# Shaping a nanobody against AP-1 subunit sigma-1A

A phenylalanine on a helix marks this site on AP-1 complex subunit sigma-1A (isoform 2), among hydrophobic neighbours and near a charged stretch of loop and strand. The binder is a 121-residue nanobody.

Target sequence: MMRFMLLFSRQGKLRLQKWYLATSDKERKKMVRELMQVVLARKPKMCSFLEWRDLKVVYKRYASLYFCCAIEGQDNELITLELIHRYVELLDKYFGSVCELDIIFNFEKAYFILDEFLMGGDVQDTSTFPFSH

Starting nanobody: QVQLVESGGGLVQAGGSLRLSCAASGYTIDDYIMGWFRQAPGKEREGVAAMFGYINDALYADSVKGRFTISRDKGKNTVYLQMDSLKPEDTATYYCAALDQRGDVEQYWQWGQGTQVTVSS

Co-folded model of the target and the binder:
Amino acid sequence: MMRFMLLFSRQGKLRLQKWYLATSDKERKKMVRELMQVVLARKPKMCSFLEWRDLKVVYKRYASLYFCCAIEGQDNELITLELIHRYVELLDKYFGSVCELDIIFNFEKAYFILDEFLMGGDVQDTSTFPFSH
Amino acid sequence: QVQLVESGGGLVQAGGSLRLSCAASGYTIDDYIMGWFRQAPGKEREGVAAMFGYINDALYADSVKGRFTISRDKGKNTVYLQMDSLKPEDTATYYCAALDQRGDVEQYWQWGQGTQVTVSS
């Protein structure tokens, strides 16, 4: 089970967060701050996987944004990395780019694409997304 | 339920300044992304500036960067847009908007009623 997904900038500025397990606002802020620090401290060539707390973290940078997923121990890191790649492809197709401004000013669509993508387990046919029109 | 009330719009000459205000009720603005959008007649609504309450950071559209400043007053639960060096192309209806950045459920921008800004040459 994915616990949460974060999109944040190279400068450590959170742009989007999605939580799939109930978590208090105080704990979310603490976890986000800690995890961004850990991910941003890693060298560019290090692998996209790390262990953090009781979770596995899968991340990848695209342009100025880090896409970061926290998953449980039984979940597959390689599948999660593929989900990140596919989500980036959907954002790029939908907005024509993957940049902070487009995501933030169209965040309803960015969240909707993420929810449809993860609720389905994987994206089987992007042409049938309800809001992709 | 979020309610947003914009004020501070008006008529101003090119090169002038205005400060828009957005008073929020029904939530604490630190828990939301606060944004300003604008729509000129015959054009699509566009994002102008956004403020991320809990990280105290802001983003601006390229067309307004360096001229506009988004800010907040936590005590008044109010967001501002300081608009300097105004141009006729800034003429639009300006909307305050709020968005729950926690991402628990599908959310849409919650919109104010808008305030008119007209910049004459």
């Amino acid at each position: 089970m994915m616990r949460f997904m974060l999109l944040f900038s190279r400068q450590g500025k959170l742009r989007l967060q999605k939580w799939y397990l109930a978590t208090s606002d105080k704990e979310r802020k603490k976890m986000v701050r800690e995890l961004m620090q850990v991910v941003l401290a890693r060298k560019p060539k290090m692998c996209s996987f790390l262990e953090w707390r009781d979770l596995k973290v899968v991340y990848k940078r695209y342009a100025s944004l880090y896409f970061c997923c926290a998953i449980e121990g039984q979940d597959n890191e390689l599948i999660t990395l593929e989900l990140i790649h596919r989500y980036v492809e959907l954002l790029d197709k939908y907005f024509g780019s993957v940049c902070e401004l487009d995501i933030i000013f169209n965040f309803e669509k960015a969240y909707f694409i993420l929810d449809e993508f993860l609720m389905g387990g994987d994206v089987q046919d992007t042409s049938t997304f309800p809001f992709s029109h | 339920q979020v309610q947003l009330v914009e004020s501070g719009g008006g008529l101003v000459q090119a090169g002038g300044s205005l400060r828009l205000s957005c008073a929020a009720s029904g939530y604490t603005i630190d828990d939301y992304i606060m944004g300003w959008f604008r729509q000129a007649p015959g054009k699509e609504r566009e994002g102008v500036a956004a403020m991320f309450g809990y990280i105290n950071d802001a983003l601006y559209a390229d067309s307004v960067k360096g001229r506009f400043t988004i800010s907040r007053d936590k005590g008044k639960n109010t967001v501002y847009l300081q608009m300097d060096s105004l141009k006729p192309e800034d003429t639009a209806t300006y909307y305050c908007a709020a968005l729950d950045q926690r991402g628990d459920v599908e959310q849409y921008w919650q919109w104010g009623q808008g305030t008119q800004v007209t910049v004459s040459s």

All structures here are predicted, and each verdict on binding comes from rating a modelled interface, not from measurement. Numbering runs sequentially along each chain rather than by an antibody scheme. Residues belong to the nanobody unless marked as the target's. Each mutant is compared with the reference, the best design so far.

## The CDR3 loop

Q: The starting design has no reliable pose, so Leu99 in CDR3 has no assignable contacts. What does L99I do?

A: It scores above the start and becomes the reference. Ile99 rests against target Phe107, and branching nearer the backbone may suit that ring.

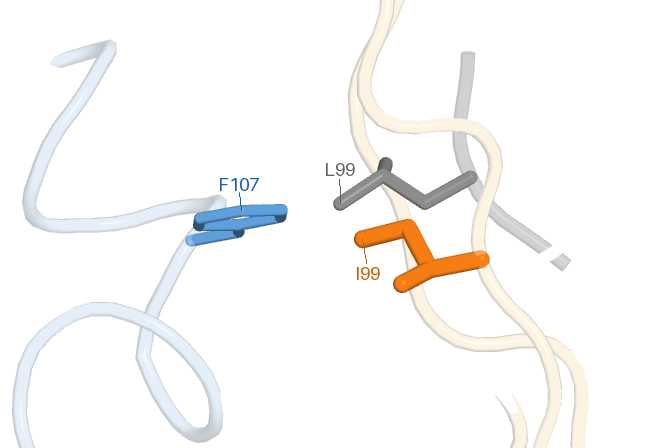
L99I beside target Phe107, with the old side chain gray, the new one orange and target residues blue. These views use one predicted model apiece and draw its polar contacts as dashes; the description keeps to bonds found in a majority of the models.

Q: Arg102 only grazes target Gln17, Asp25 and Tyr111. How does R102L fare?

A: It scores far below the reference, with no dependable pose. Such light contacts explain little, though leucine may be ill suited to these polar surroundings.

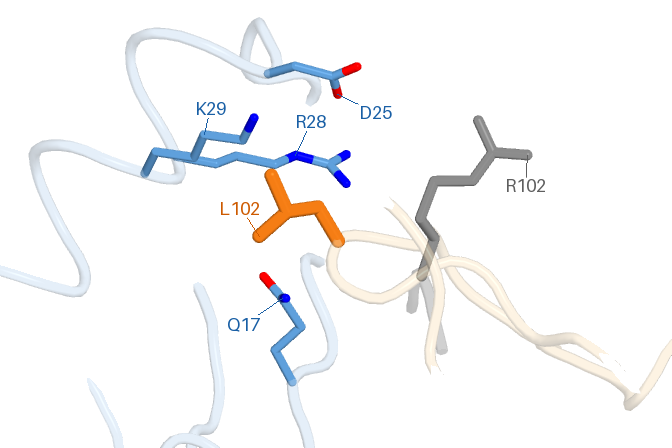
R102L with target Gln17, Asp25, Arg28 and Lys29.

Q: Trp109 lies against target Glu108 and hydrogen-bonds to it through the backbone. What follows from W109F?

A: The mutant scores far below the reference and cannot be placed with confidence. Phenylalanine keeps the backbone groups, so the larger indole ring probably helps position them.

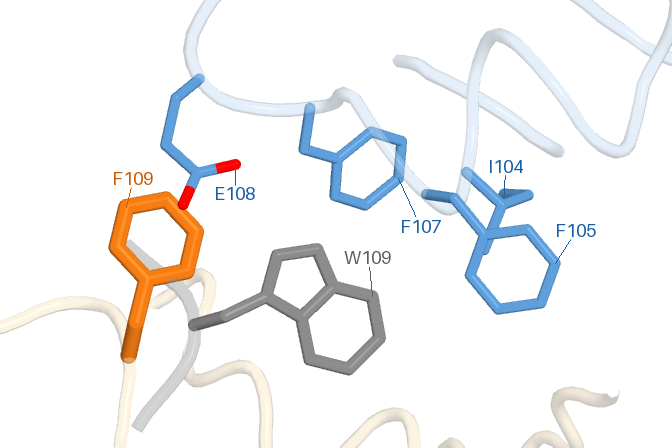
W109F overlaid on the reference pose, with target Ile104, Phe105, Phe107 and Glu108.

## Across the three binding loops

Q: Ile33 in CDR1 touches target Phe107. What is the effect of I33Y?

A: It scores below the reference. Tyr33 keeps that contact and also reaches target Arg15, but its bulk may fit less neatly beside the ring.

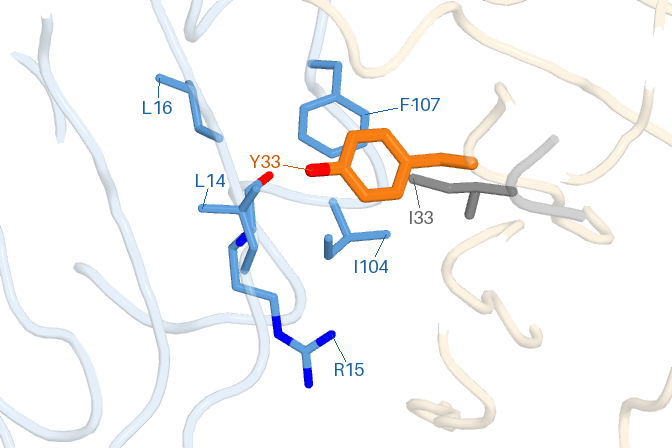
I33Y with target Arg15, Ile104 and Phe107.

Q: The backbone of Gly103 in CDR3 hydrogen-bonds to target Lys18. What about G103N?

A: This mutant scores below the reference, and its pose is uncertain. The loop may need glycine's small size or flexibility to approach the target strand.

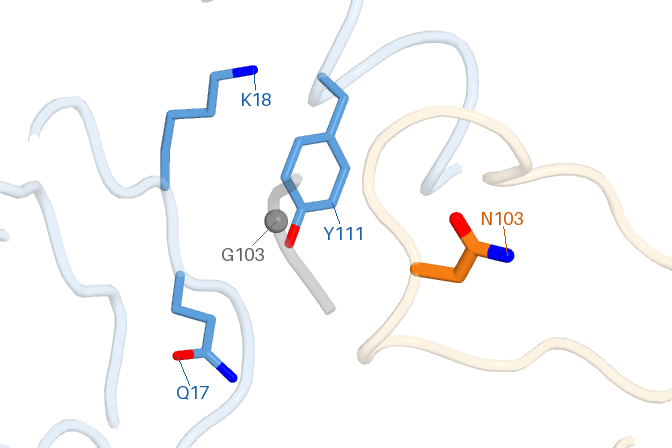
G103N laid over the reference pose, with target Gln17, Lys18 and Tyr111.

Q: Asp57 in CDR2 contacts target Lys13 and forms a salt bridge with target Arg15. How does D57T compare?

A: It scores far below the reference, and no convincing pose remains. Threonine lacks the short, charged side chain that seems to suit this basic patch.

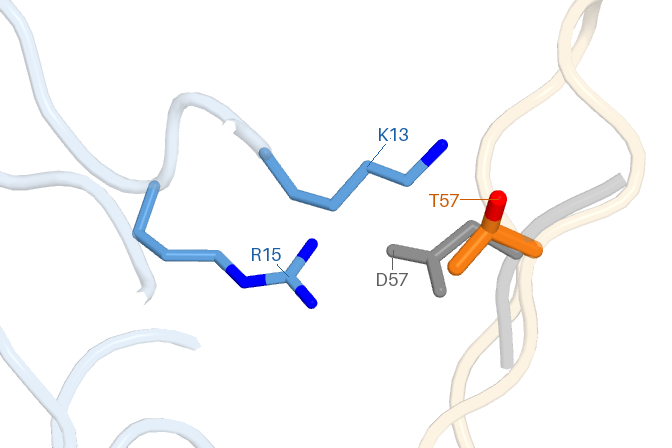
D57T superimposed on the reference pose, with target Lys13 and Arg15.

Q: Ile99 in CDR3 leans on target Phe107. What happens with I99S?

A: The mutant scores below the reference, without a trustworthy pose. Small, polar serine presumably cannot cover the ring as isoleucine does.

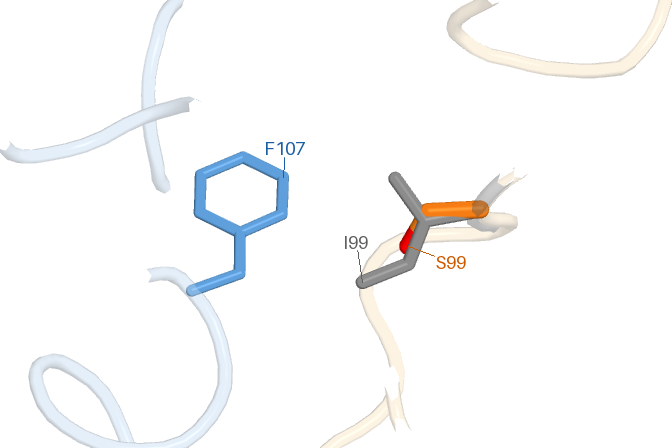
I99S overlaid on the reference pose, beside target Phe107.

Q: Tyr108 in CDR3 sits against target Glu108. What does Y108F change?

A: It scores about level with the reference and is not kept. The ring still meets target Glu108, suggesting the hydroxyl is dispensable. New contacts elsewhere, from Tyr54, Ile55 and Gln101, bring no clear gain.

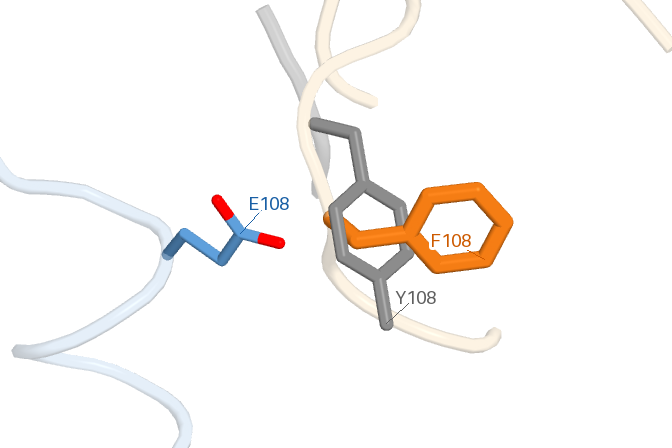
Y108F next to target Glu108.

Q: Asp57 in CDR2 touches target Lys13 and pairs with target Arg15. Where does D57E land?

A: It scores far below the reference, with no reliable pose. Glutamate keeps the charge but adds a carbon. Together with D57T, this suggests that both charge and reach matter.

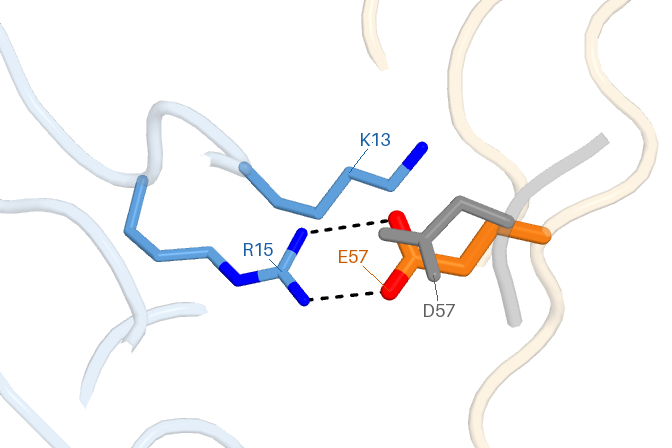
D57E with target Lys13 and Arg15.

## CDR3 against the target helices

Q: Asp104 forms a salt bridge with target Arg28. What comes of D104W?

A: It scores about the same as the reference, which stays. Trp104 lies against target Trp19 and Arg28, and this broad aromatic contact may offset the missing salt bridge. Elsewhere, a backbone hydrogen bond is gained at Gln101 and lost at Gly103, while Arg102 nears the like-charged target Arg28.

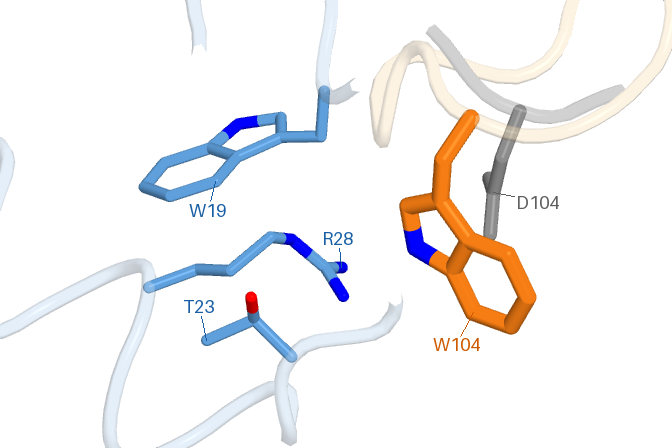
D104W with target Trp19, Thr23 and Arg28.

Q: Gln107 rests on target Tyr111. How does Q107P perform?

A: It scores far above the reference and replaces it. Pro107 touches both target Phe107 and Tyr111. Ile99 now also reaches target Glu108, and Gln101 hydrogen-bonds to target Gln17 through backbone and side chain, although Gly103 loses its bond to target Lys18. Proline's compact ring probably nestles against the aromatics while stiffening the loop.

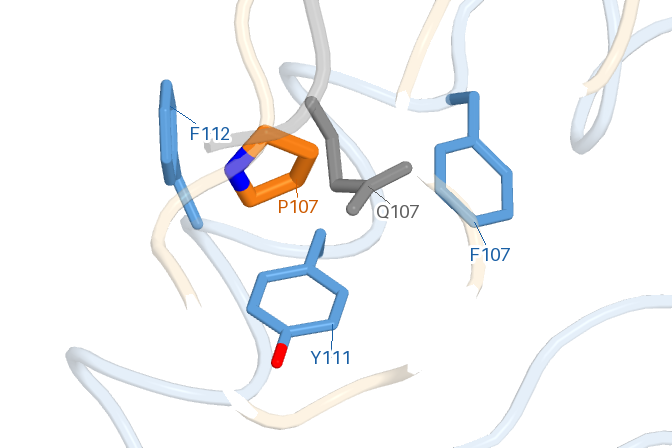
Q107P with target Phe107, Tyr111 and Phe112.

Q: Pro107 contacts target Phe107 and Tyr111. What is the result of P107F?

A: The mutant scores far below the reference. The new ring touches both residues plus target Lys18, and contacts appear elsewhere, including a salt bridge from Arg102 to target Asp25. However, Ile33 loses target Ile104 and Phe107, and Leu59 loses target Ile104. The bulkier residue seems to shift the nanobody on the hydrophobic patch.

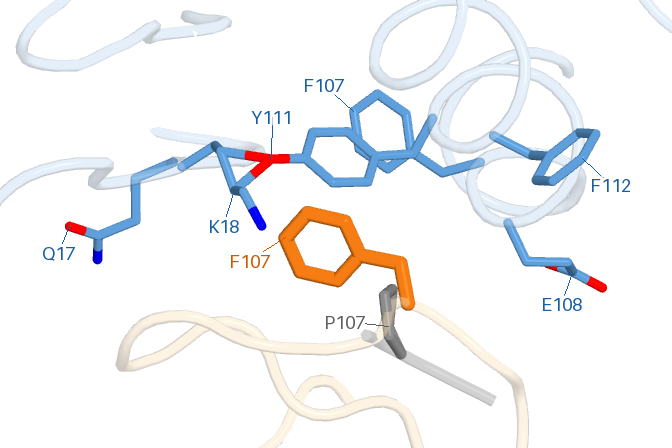
P107F with target Lys18, Phe107, Tyr111 and Phe112.

Q: Ile99 now touches target Phe107 and Glu108. How does I99L fare in this setting?

A: It scores far below the reference. Leu99 makes no consistent target contact. Ala50 gains target Phe105, but Ile33 loses target Phe107 and Gln101 loses its side-chain bond to target Gln17. Since leucine and isoleucine are isomers, shape is the likely cause.

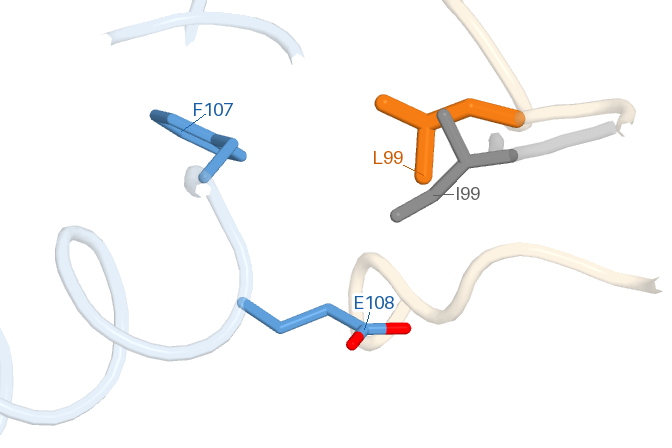
I99L beside target Phe107 and Glu108.

## CDR2 and CDR3 between strand and helix

Q: Leu59 in CDR2 contacts target Arg15, Glu100 and Ile104. What does L59I do?

A: It scores roughly even with the reference and is not adopted. Ile59 meets target Leu101 and Ile104, so this spot appears to accept either aliphatic shape.

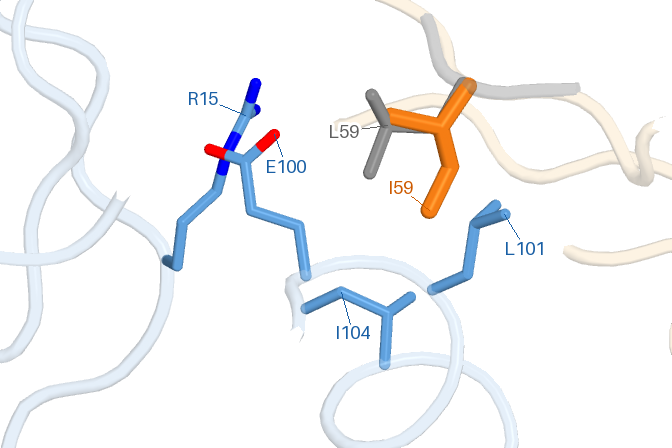
L59I with target Arg15, Glu100, Leu101 and Ile104.

Q: Gln101 in CDR3 touches target Phe107 and hydrogen-bonds to target Gln17 through backbone and side chain. What follows from Q101V?

A: The mutant scores far below the reference. Val101 keeps the ring contact but neither bond, and the missing polar link is the likely cost. Ile99 also loses target Glu108, while Glu106 is no longer close to the like-charged target Asp115.

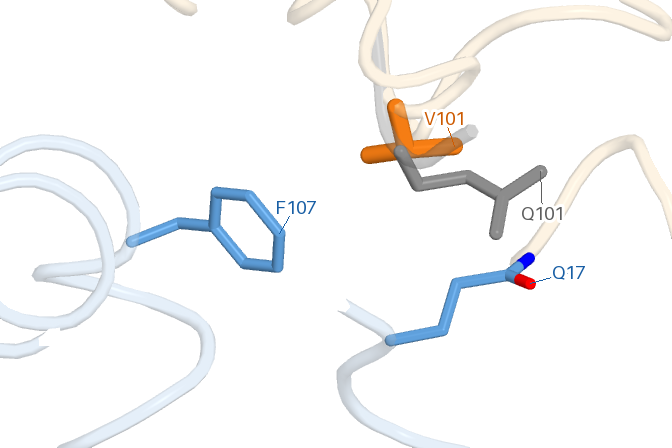
Q101V with target Gln17 and Phe107.

Q: Asp104 in CDR3 lies against target Arg28 and forms a salt bridge with it. How does D104I compare?

A: It scores far below the reference. Ile104 still touches the arginine, but the salt bridge goes, as does Arg102's backbone bond to it. Tryptophan was tolerated in an earlier reference, so the arginine may accept a charge or a broad ring, and isoleucine offers neither.

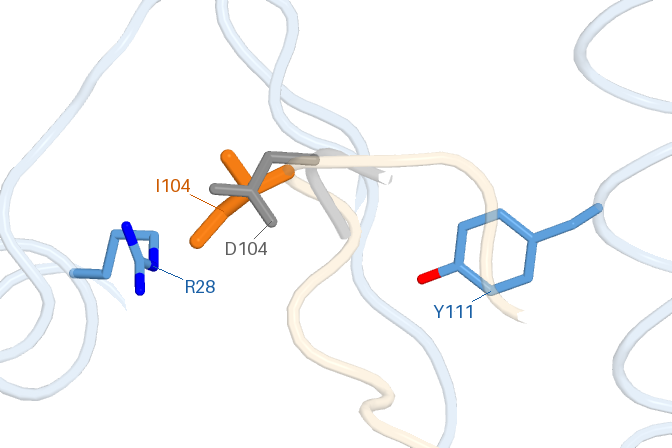
D104I with target Arg28 and Tyr111.

Q: Ala50 in CDR2 just brushes target Ile104 and Phe105. What happens with A50W?

A: This mutant scores far below the reference. Trp50 presses on both residues, and Val105 gains a backbone bond to target Tyr111. Yet Tyr54 and Gln101 lose hydrogen bonds to target Leu14 and Gln17, and Asp31 nears the like-charged target Asp25. The large ring probably nudges the loops out of position.

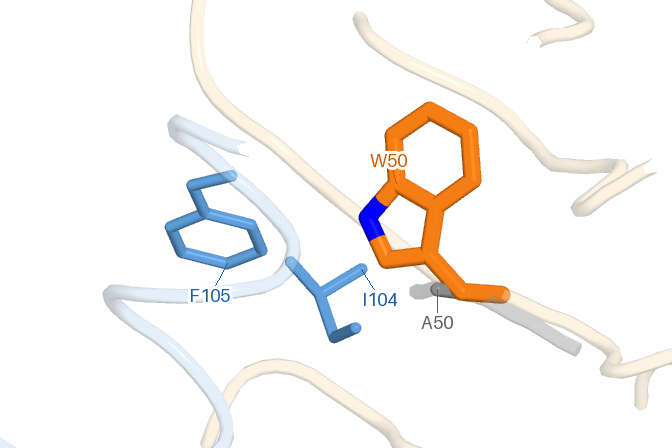
A50W with target Ile104 and Phe105.

Q: Ile55 in CDR2 leans on target Lys13. What is the effect of I55Q?

A: It scores above the reference and takes its place. Gln55 touches target Lys13 and Leu14 and hydrogen-bonds to the latter's backbone, while Val105 gains a backbone bond to target Tyr111. An amide likely suits this loop's backbone groups, which isoleucine's side chain cannot bond to.

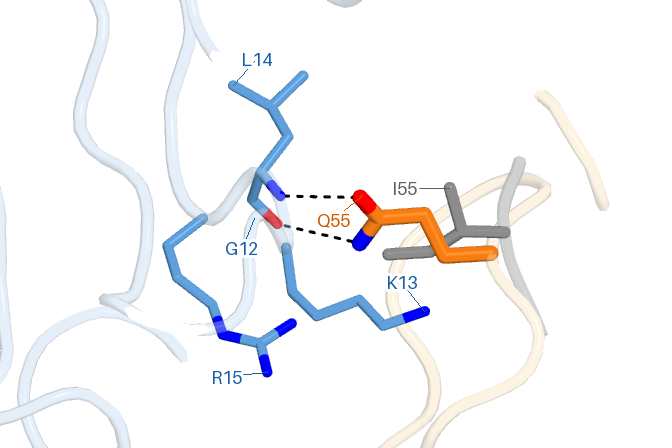
I55Q with target Gly12, Lys13, Leu14 and Arg15.

## The whole interface

The best design carries L99I+Q107P+I55Q. It scores far above the start, and its interface is predicted with confidence.

Final nanobody: QVQLVESGGGLVQAGGSLRLSCAASGYTIDDYIMGWFRQAPGKEREGVAAMFGYQNDALYADSVKGRFTISRDKGKNTVYLQMDSLKPEDTATYYCAAIDQRGDVEPYWQWGQGTQVTVSS

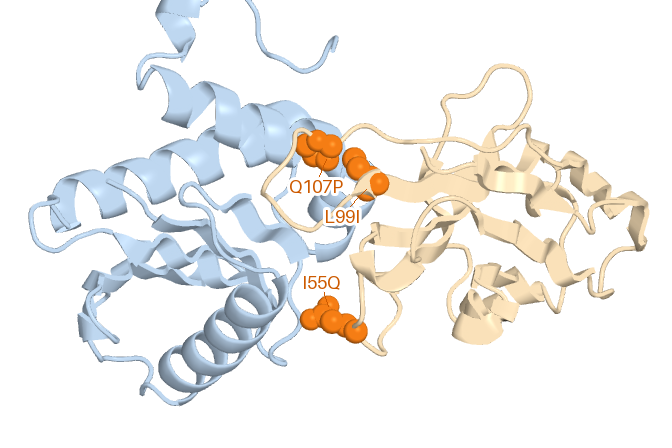
The final complex, with the target pale blue, the nanobody pale orange and the substituted side chains as orange spheres.

On the target's hydrophobic helical face, from Ile104 to Phe112, the predictions favor closely fitting shapes: isoleucine at binder positions 33 and 99, proline at 107, tryptophan at 109 and a small residue at 50. Position 59 accepts leucine or isoleucine, and 108 tyrosine or phenylalanine. Phe37 and Phe52 also make modelled contacts, but are untested.

Along the polar side, the predictions favor Gln55 at the backbone of target Leu14, Asp57 at target Arg15, and Gln101 at target Gln17. They also favor keeping Arg102 and Gly103, with aspartate or possibly tryptophan at 104, facing target Arg28.

They weigh against large aromatics at binder positions 33, 50 and 107, and against aliphatic replacements at 101, 102 and 104. Even conservative swaps at 57, 99 and 109 weaken predicted binding, and extra contacts help little when they displace existing ones.